# Shaping a nanobody against a Spo0A homolog

How do you grip a protein surface where charged, polar and oily side chains lie side by side? Burying an oily patch is favorable, but burying a polar group is costly unless it finds a partner, and every side chain has to fit. Our surface belongs to the stage 0 sporulation protein A homolog from Eubacterium.

Target sequence: MRLAFVDDDYGEIKKLTTMIDKELHGTVYSSCTKQLFSTGETFLSVWKPGMYDIVFLDIFMDQLTGVDVARQIRKTDASVKIIFCTTSNEFASESYCVDASFYLVKPFSQNMVHTMVQKLIKVDSRLSLFITLPNDRKLYLRDIIYGEYINHKIFIHTKSRNDISFRMSFGNFLELISPFSFLISCCKGIIVNLYEVINKENNCFILSDNSTIPISRRKIKEINNVYADFIFEKMKDKMLNDEAN

The binder is a 124-residue nanobody, numbered sequentially along its chain.

Starting design: QVQLVESVGGLVQPGDSLRLSCAASGPTFNLYSMAWFRQVPGKEREFVSHIYIDGRTEYADSVEGRFTISRDSAKRTVYLQMNTLAPEDTAAYYCAAARGDWLDVDNPDIYDSWGQGTLVTVSS

Co-folded model of the target and the binder:
Amino acid sequence: MRLAFVDDDYGEIKKLTTMIDKELHGTVYSSCTKQLFSTGETFLSVWKPGMYDIVFLDIFMDQLTGVDVARQIRKTDASVKIIFCTTSNEFASESYCVDASFYLVKPFSQNMVHTMVQKLIKVDSRLSLFITLPNDRKLYLRDIIYGEYINHKIFIHTKSRNDISFRMSFGNFLELISPFSFLISCCKGIIVNLYEVINKENNCFILSDNSTIPISRRKIKEINNVYADFIFEKMKDKMLNDEAN
Amino acid sequence: QVQLVESVGGLVQPGDSLRLSCAASGPTFNLYSMAWFRQVPGKEREFVSHIYIDGRTEYADSVEGRFTISRDSAKRTVYLQMNTLAPEDTAAYYCAAARGDWLDVDNPDIYDSWGQGTLVTVSS
């Protein structure tokens, strides 16, 4: 799980991260990374869609506000969890325009952080998962748009535009991803991340990078059922997340 | 990414001082936080020290007060001043770089660039 913190108050953020580490201890998320940015401008200069799982934003910053940063994020990444941090009840009305997942009032309490962690992990835990590649590199599953097998190599097309390749048979790759129901093979030598599908038309998936992936004729009925089940579960999860706000 | 080259280490006596340097090449050095790790053969790499982009520093408990990390942006170099060396400080020393500032500075996974390592031997 990859966390970003956009706040110039280092002392408060260290307290928050200590509380987060306490909540994640003994879970599969206990080894999360935590990147710090002191301004909205420095964050946006390096940020790309799919780069983080959760972004913590201080609302009141000198140049760009946390709300301004969240607006930029939402232009290209609708799924990343945004957590606002604020000093008081002065949480401005404009902040509900950006579909924030949670807010935290400074000074932080362990009970408040507990509630936040329970809601976030329970709703969207699968997108923080990774697989270990043959060279011990971590491939985060939410970064995968699609993969293709070409000439004894797997090529992974990523949201972060850090596309990767490695030597593996397609059969071995299918076994590696088999625990994850949202990673499917819809035609020979191709896997698709269903979270990256924006439309299904003319027996093709249209992906978030505008790639078009055909569904093989033998698999059309199976893939239609798998996609319908995925859409139903995604809609159910969205309703639970919206009610928790 | 940056490429990192450590200075030649050395053989020293207990109580001696030694200064390591790590030269960085490639794109903008000032976008990287820097660290030192060390490794005794047959053991895992151990965090030694970290310097943030803004110059704030962190140390492992075992070296705090004896070692000092510093950086020189003009020379694109990070330094480790090692004072009051003991036989327990004998290890291969590695410099490492991470893009941006991180809160989990003792986690090797945040560092995307590593030096080749340099041996420091403190004789008994």
């Amino acid at each position: 799980m990859r966390l970003a913190f956009v706040d110039d108050d280092y002392g408060e953020i260290k307290k928050l991260t200590t509380m987060i580490d306490k909540e994640l201890h003994g879970t599969v998320y206990s080894s999360c990374t935590k990147q710090l940015f002191s301004t909205g401008e420095t964050f946006l200069s390096v940020w790309k869609p799919g780069m983080y799982d959760i972004v913590f934003l201080d609302i009141f910053m000198d140049q760009l506000t946390g709300v301004d940063v969240a607006r930029q994020i939402r232009k290209t990444d609708a799924s990343v969890k945004i957590i606002f941090c604020t000093t008081s009840n002065e949480f401005a009305s404009e902040s509900y325009c950006v579909d924030a997942s949670f807010y935290l009032v400074k000074p932080f309490s362990q009970n408040m952080v507990h509630t936040m962690v329970q809601k976030l992990i329970k709703v969207d835990s699968r997108l923080s998962l990774f697989i270990t590649l043959p060279n011990d590199r971590k491939l985060y599953l939410r970064d995968i748009i699609y993969g293709e097998y070409i000439n004894h190599k797997i090529f992974i097309h990523t949201k972060s535009r850090n596309d990767i390749s490695f030597r593996m048979s397609f059969g071995n790759f299918l076994e590696l991803i088999s625990p994850f129901s949202f990673l499917i093979s819809c035609c020979k030598g191709i896997i698709v991340n269903l979270y990256e599908v924006i439309n299904k038309e003319n027996n093709c998936f249209i992906l978030s990078d505008n790639s078009t992936i055909p569904i093989s004729r033998r698999k059309i009925k199976e893939i239609n059922n798998v996609y319908a089940d995925f859409i139903f579960e995604k809609m159910k999860d969205k309703m639970l997340n919206d009610e928790a706000n | 990414q940056v490429q990192l080259v450590e200075s030649v280490g050395g053989l020293v006596q207990p109580g001696d001082s030694l200064r390591l340097s790590c030269a960085a090449s490639g794109p903008t050095f000032n976008l990287y936080s820097m660290a030192w790790f060390r490794q005794v053969p047959g053991k895992e790499r151990e965090f030694v020290s970290h310097i943030y982009i803004d110059g704030r520093t962190e140390y492992a408990d075992s070296v705090e007060g004896r070692f000092t990390i510093s950086r020189d942006s003009a020379k694109r170099t990070v330094y480790l001043q090692m004072n009051t060396l003991a036989p327990e400080d004998t290890a291969a020393y590695y410099c490492a770089a991470a893009r941006g500032d991180w809160l989990d500075v003792d986690n090797p996974d945040i560092y995307d660039s590593w030096g080749q390592g340099t041996l420091v031997t403190v004789s008994s």

No experiment stands behind what follows: structures and binding outcomes alike are computed. The starting design has no reliably modelled pose on the target.

## R56W/L103A/D104E

What does R56W/L103A/D104E do to predicted binding? It improves it greatly, and this becomes the best design so far.

A defined pose now appears. In the binder's CDR2 loop, W56 rests against the target's Y10 and G11. In CDR3, A103 lies against target T17 and K34, and its backbone hydrogen-bonds to K14 and to the backbone of K34. Binder E104 forms a salt bridge with K34 and a hydrogen bond to its backbone. A broad ring, a smaller side chain and a longer acid could each help, but they arrive together, so none can take the credit.

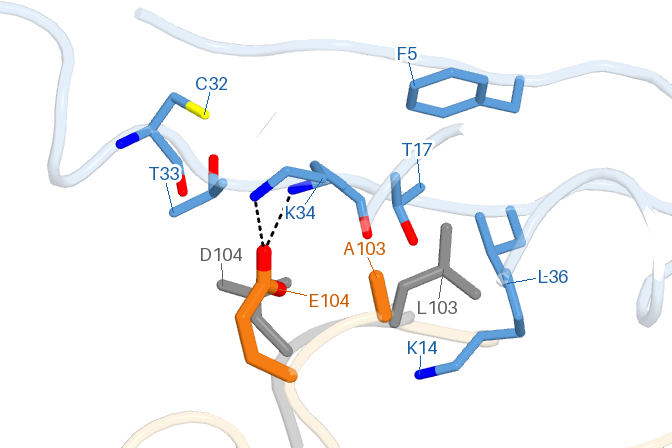
L103A and D104E, with old side chains gray, new ones orange and target residues, including K14, T17 and K34, blue. Each close-up shows one of several predicted models, with close polar atoms joined by dashes; the description keeps to bonds found in a majority of the models.

## A103S

A colleague suspects that A103S binds more poorly than the best design so far. Do the predictions agree? No, binding comes out comparable, and A103 stays.

Serine keeps alanine's contacts and adds a hydrogen bond to target T17. That bond may only repay the cost of taking the hydroxyl out of water.

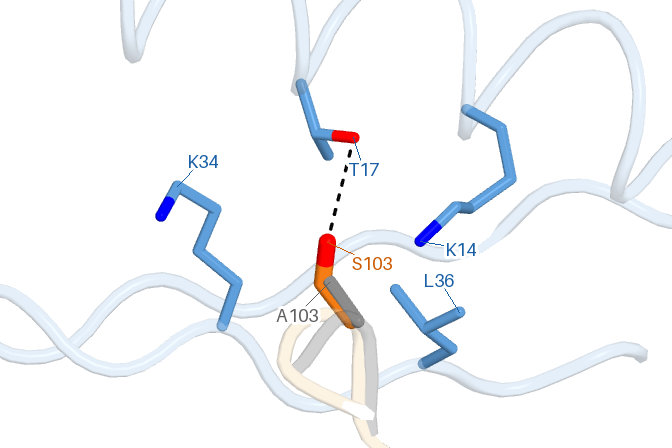
A103S beside target K14, T17, K34 and L36.

## W56L/D101V/W102S

Is W56L/D101V/W102S an upgrade? No, it is a large predicted downgrade, and we discard it.

The model no longer settles on a pose. Before, the binder's W56 covered target Y10 and G11, and W102 lay on Q35. Binder D101 hydrogen-bonded to Y10, pressed against Y10 and L36, and paired its backbone with that of L36. Two large rings and a polar partner vanish at once, so we cannot tell which loss matters most.

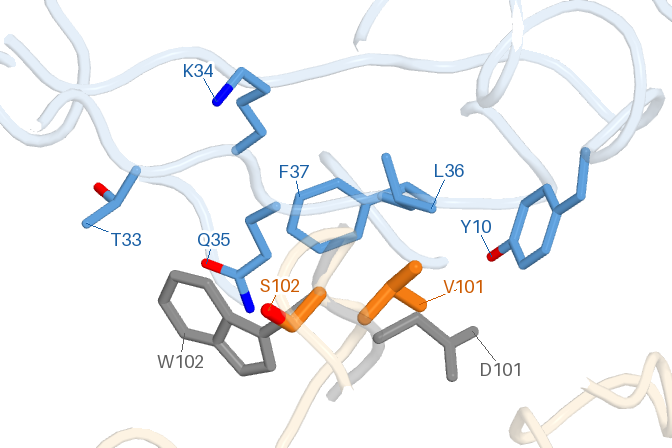
D101V and W102S laid onto the earlier pose, near target Y10, Q35 and L36.

## G100R/W102F/A103V

What is the computed effect of G100R/W102F/A103V? It is strongly negative, so none of these substitutions is kept.

The binder's G100 only grazed target Q35, whereas R100 reaches V46. V103 adds contact with target F5 and K14, but F102 merely brushes the strand where tryptophan rested on Q35. Elsewhere, binder Y52 and D54 gain hydrogen bonds, while D101 loses its bond to Y10 and E104 its bond to the K34 backbone. The new contacts seem to come at the expense of better ones.

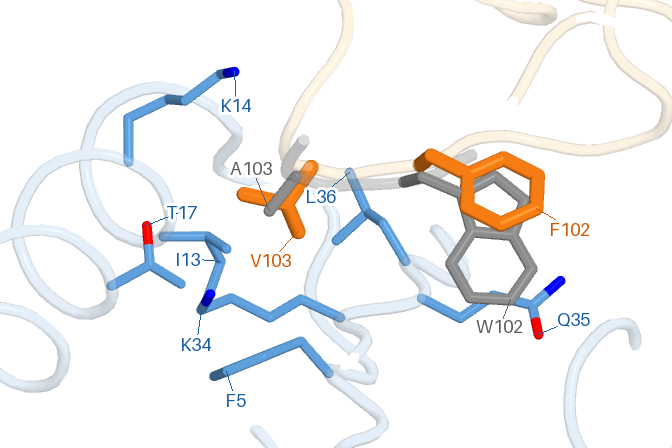
A103V and W102F among target F5, K14, T17, K34 and Q35.

## Y52Q

Would you expect Y52Q to bind more poorly than the best design so far? It does in the prediction, so Y52 stays.

This CDR2 tyrosine sits against the target's Y10. With glutamine, the pose shifts and the residue only skims Q35. Binder D101 loses its packing against L36, and A103 its hydrogen bond to K14. The ring probably helps hold the whole binder in register.

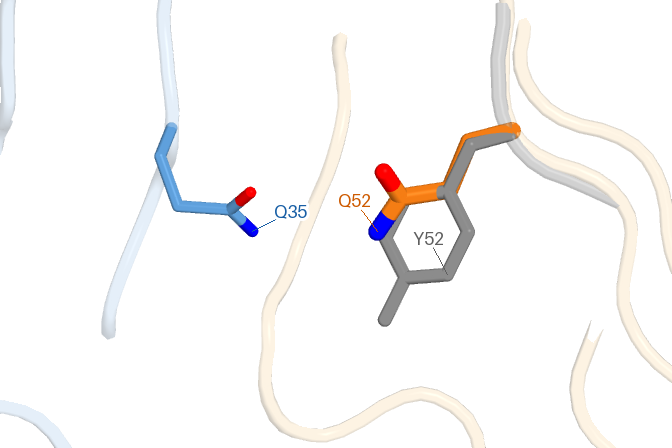
Y52Q near target Q35, with the old binder laid onto the new pose.

## D101I/W102Y/A103S

Does D101I/W102Y/A103S improve on the best design so far? No, predicted binding is far worse, and the variant is dropped.

No dependable pose remains. A103S was harmless alone, so suspicion falls on the other two substitutions. Isoleucine cannot reproduce D101's side-chain hydrogen bond to target Y10, and tyrosine offers Q35 a smaller face than tryptophan does. Either could be responsible.

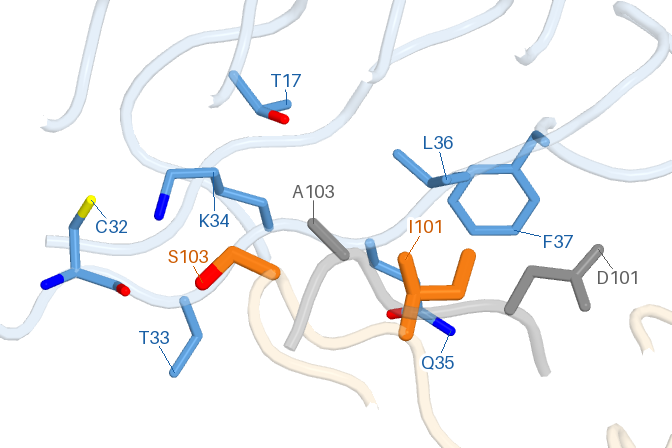
D101I and A103S laid onto the earlier pose, beside target T17, K34, Q35 and L36.

## R99E

How does R99E affect modelled binding? It weakens it sharply, and we keep R99.

This CDR3 arginine makes only glancing contact with target Q35, yet glutamate leaves the binder without a convincing pose. The contacts do not explain this. Reversing the charge may unsettle a loop that already carries several acids.

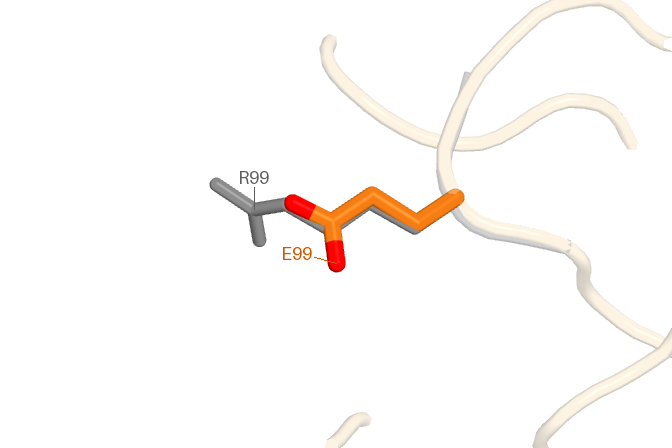
R99E laid onto the earlier pose, with no target residue close enough to draw.

## E104L

Is it true that E104L binds more poorly? Yes, the prediction is far worse, so E104 remains.

Leucine can make neither the salt bridge to target K34 nor the side-chain hydrogen bond to its backbone, and the pose becomes uncertain. Because this substitution stands alone, it is good evidence that these polar links help anchor CDR3.

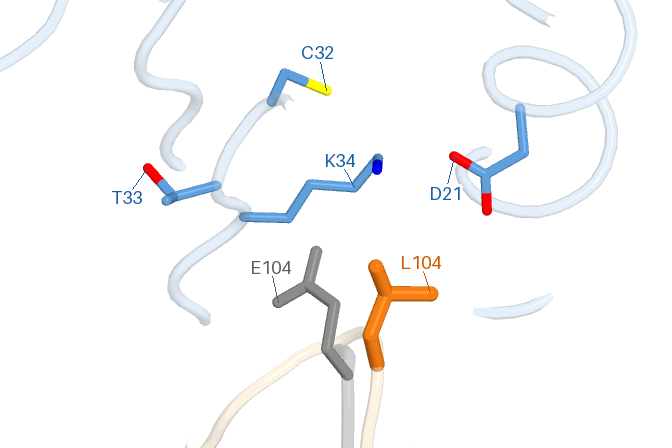
E104L near target D21, C32, T33 and K34.

## R99L

Is R99L a step up? No, it is a predicted step down, and it is set aside.

Leucine grazes target Q35 just as arginine does, so again the contacts offer no explanation. A neutral residue costs less here than an acidic one, which fits a role for the positive charge, perhaps in shaping the binder's own loop.

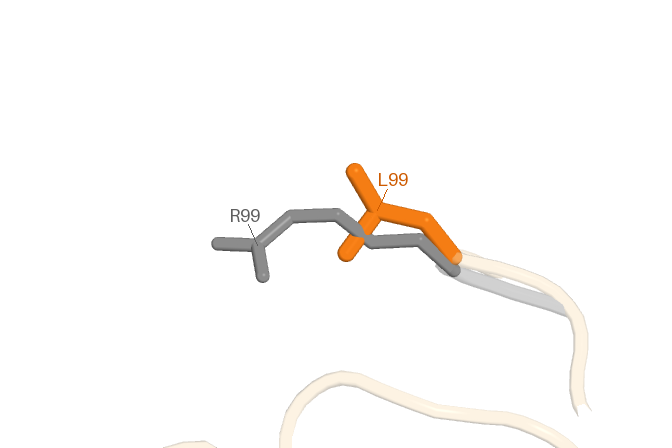
R99L, with no target residue close enough to draw.

## G100L

What is the predicted effect of G100L? It is positive, and this becomes the best design so far.

Glycine has no side chain and hardly meets target Q35. Leucine settles against Q35, F37 and V46, probably burying an oily patch that was going unused. Arginine also reached V46, but it brought a charge and two other substitutions, so that step was no clean test of this position.

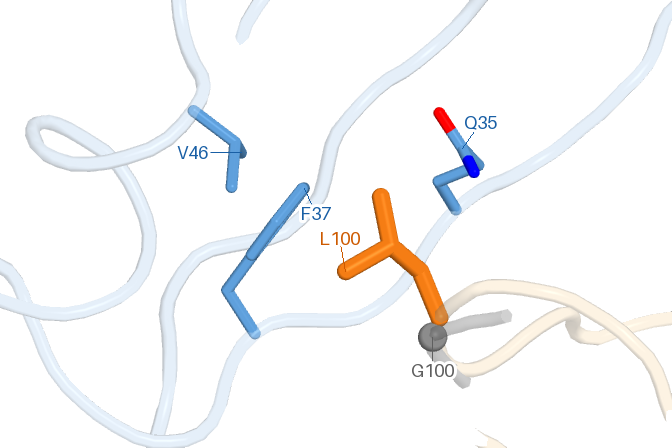
G100L against target Q35, F37 and V46.

## D54L

Your colleague thinks D54L weakens binding. Does the model agree? Yes, by a wide margin, so D54 stays.

This CDR2 aspartate lightly brushes target Y10 and S38, and leucine brushes only S38. So small a change in contacts hardly explains the drop. Leucine may be too bulky for this part of the loop to sit well beside Y10.

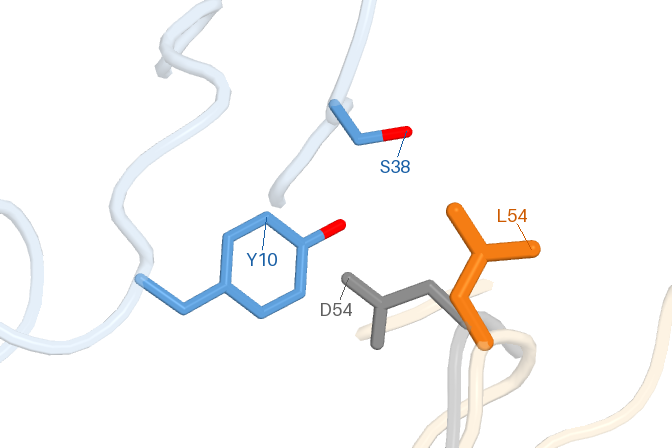
D54L near target Y10 and S38.

## A103Y

Is A103Y an upgrade? No, it is a steep downgrade in predicted binding, and we leave it behind.

Tyrosine keeps alanine's backbone bonds, leans on target K14 and adds a hydrogen bond to T18. However, binder E104 loses its bond to the K34 backbone. The ring seems to crowd the space between the target's helix and strand, displacing its neighbor.

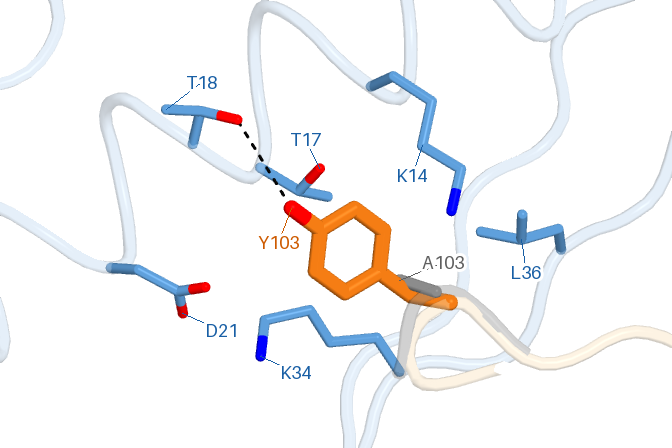
A103Y among target K14, T17, T18, D21 and K34.

## W56Y/D101N/A103L

What does W56Y/D101N/A103L do to computed binding? It makes it much worse, and nothing is carried forward.

The binder's W56 by now spans target Y10, G11 and K14, while tyrosine reaches only Y10. N101 keeps the hydrogen bonds to Y10 and L36 but no longer packs against Y10. L103 gains contact with L36 and loses the bond to K14. Binder D54 picks up a hydrogen bond to Y10, evidently too little to compensate. Bulk at 103 is one suspect among three.

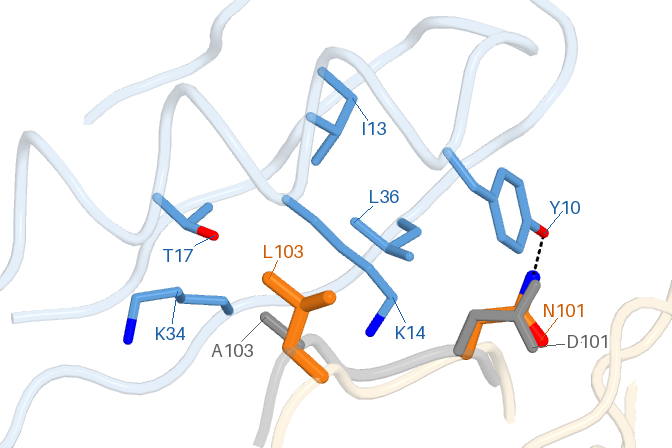
A103L and D101N near target Y10, K14, T17, K34 and L36.

## A103I

Should we expect A103I to bind more poorly than the best design so far? Yes, it is predicted to be far weaker, so alanine stays.

Isoleucine keeps the backbone bonds and adds packing against target K14 and L36. Yet binder W56 comes away from G11, and D101 stops packing against Y10. As with tyrosine, a larger residue gains contacts locally and appears to pry others loose.

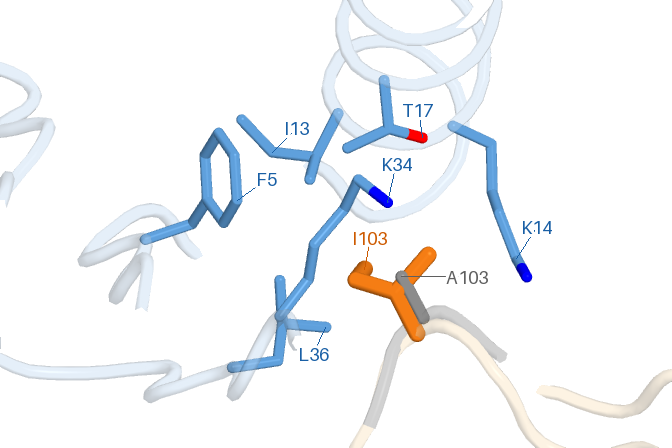
A103I among target F5, I13, K14, T17, K34 and L36.

## D54A

Is D54A an upgrade? Yes, predicted binding improves, and this becomes the best design so far.

Alanine rests against target Y10, which aspartate only brushed, and binder W56 trades contact with K14 for contact with D9. Both alanine and leucine remove the charge, yet only alanine helps. Small size probably lets the loop draw close to Y10.

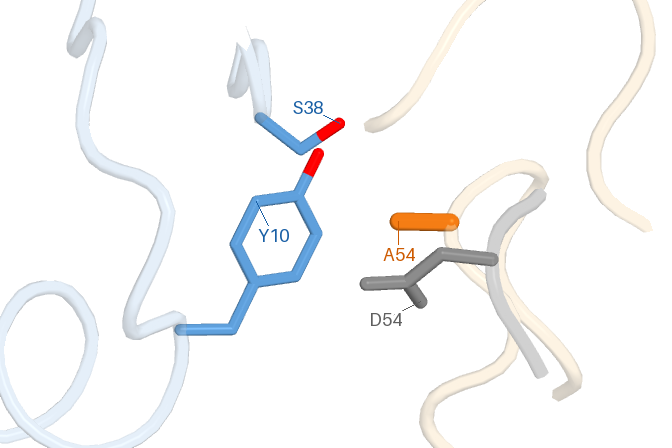
D54A beside target Y10 and S38.

## What this target wants

The best design overall carries D54A/R56W/G100L/L103A/D104E. It has a confidently modelled interface and is predicted to bind far better than the start.

Final design: QVQLVESVGGLVQPGDSLRLSCAASGPTFNLYSMAWFRQVPGKEREFVSHIYIAGWTEYADSVEGRFTISRDSAKRTVYLQMNTLAPEDTAAYYCAAARLDWAEVDNPDIYDSWGQGTLVTVSS

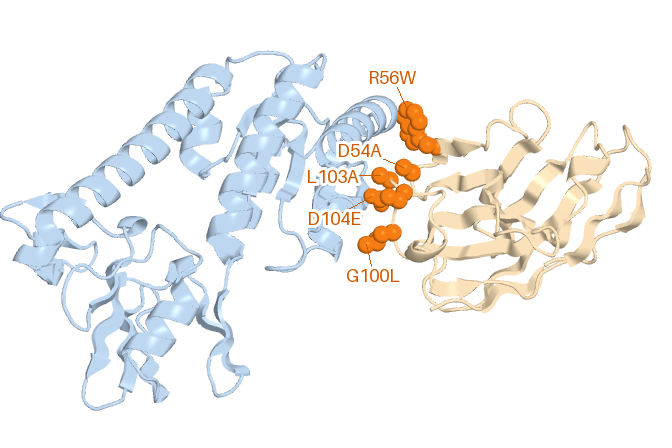
The final complex, with the target pale blue, the binder pale orange and the side chains that differ from the start as orange spheres.

The predictions favor a CDR3 that lies along the target's strand, with the backbones of binder residues 101 and 103 bonded to L36 and K34. They favor leucine at binder position 100 for the F37 and V46 patch, a small alanine or serine at 103, and glutamate at 104 to engage K34. D101 and W102 look worth keeping, although neither was changed alone.

Around the target's Y10, they favor the binder's aromatic Y52 and a small A54, joined by W56, which was also changed only in combination. Binder E58 adds a salt bridge to target K14 but was never varied.

The predictions argue against bulk at binder positions 54 and 103, an oily replacement for E104, and the loss of R99, despite its slight contact. Here, an added contact seems to pay only when it leaves the existing anchors in place.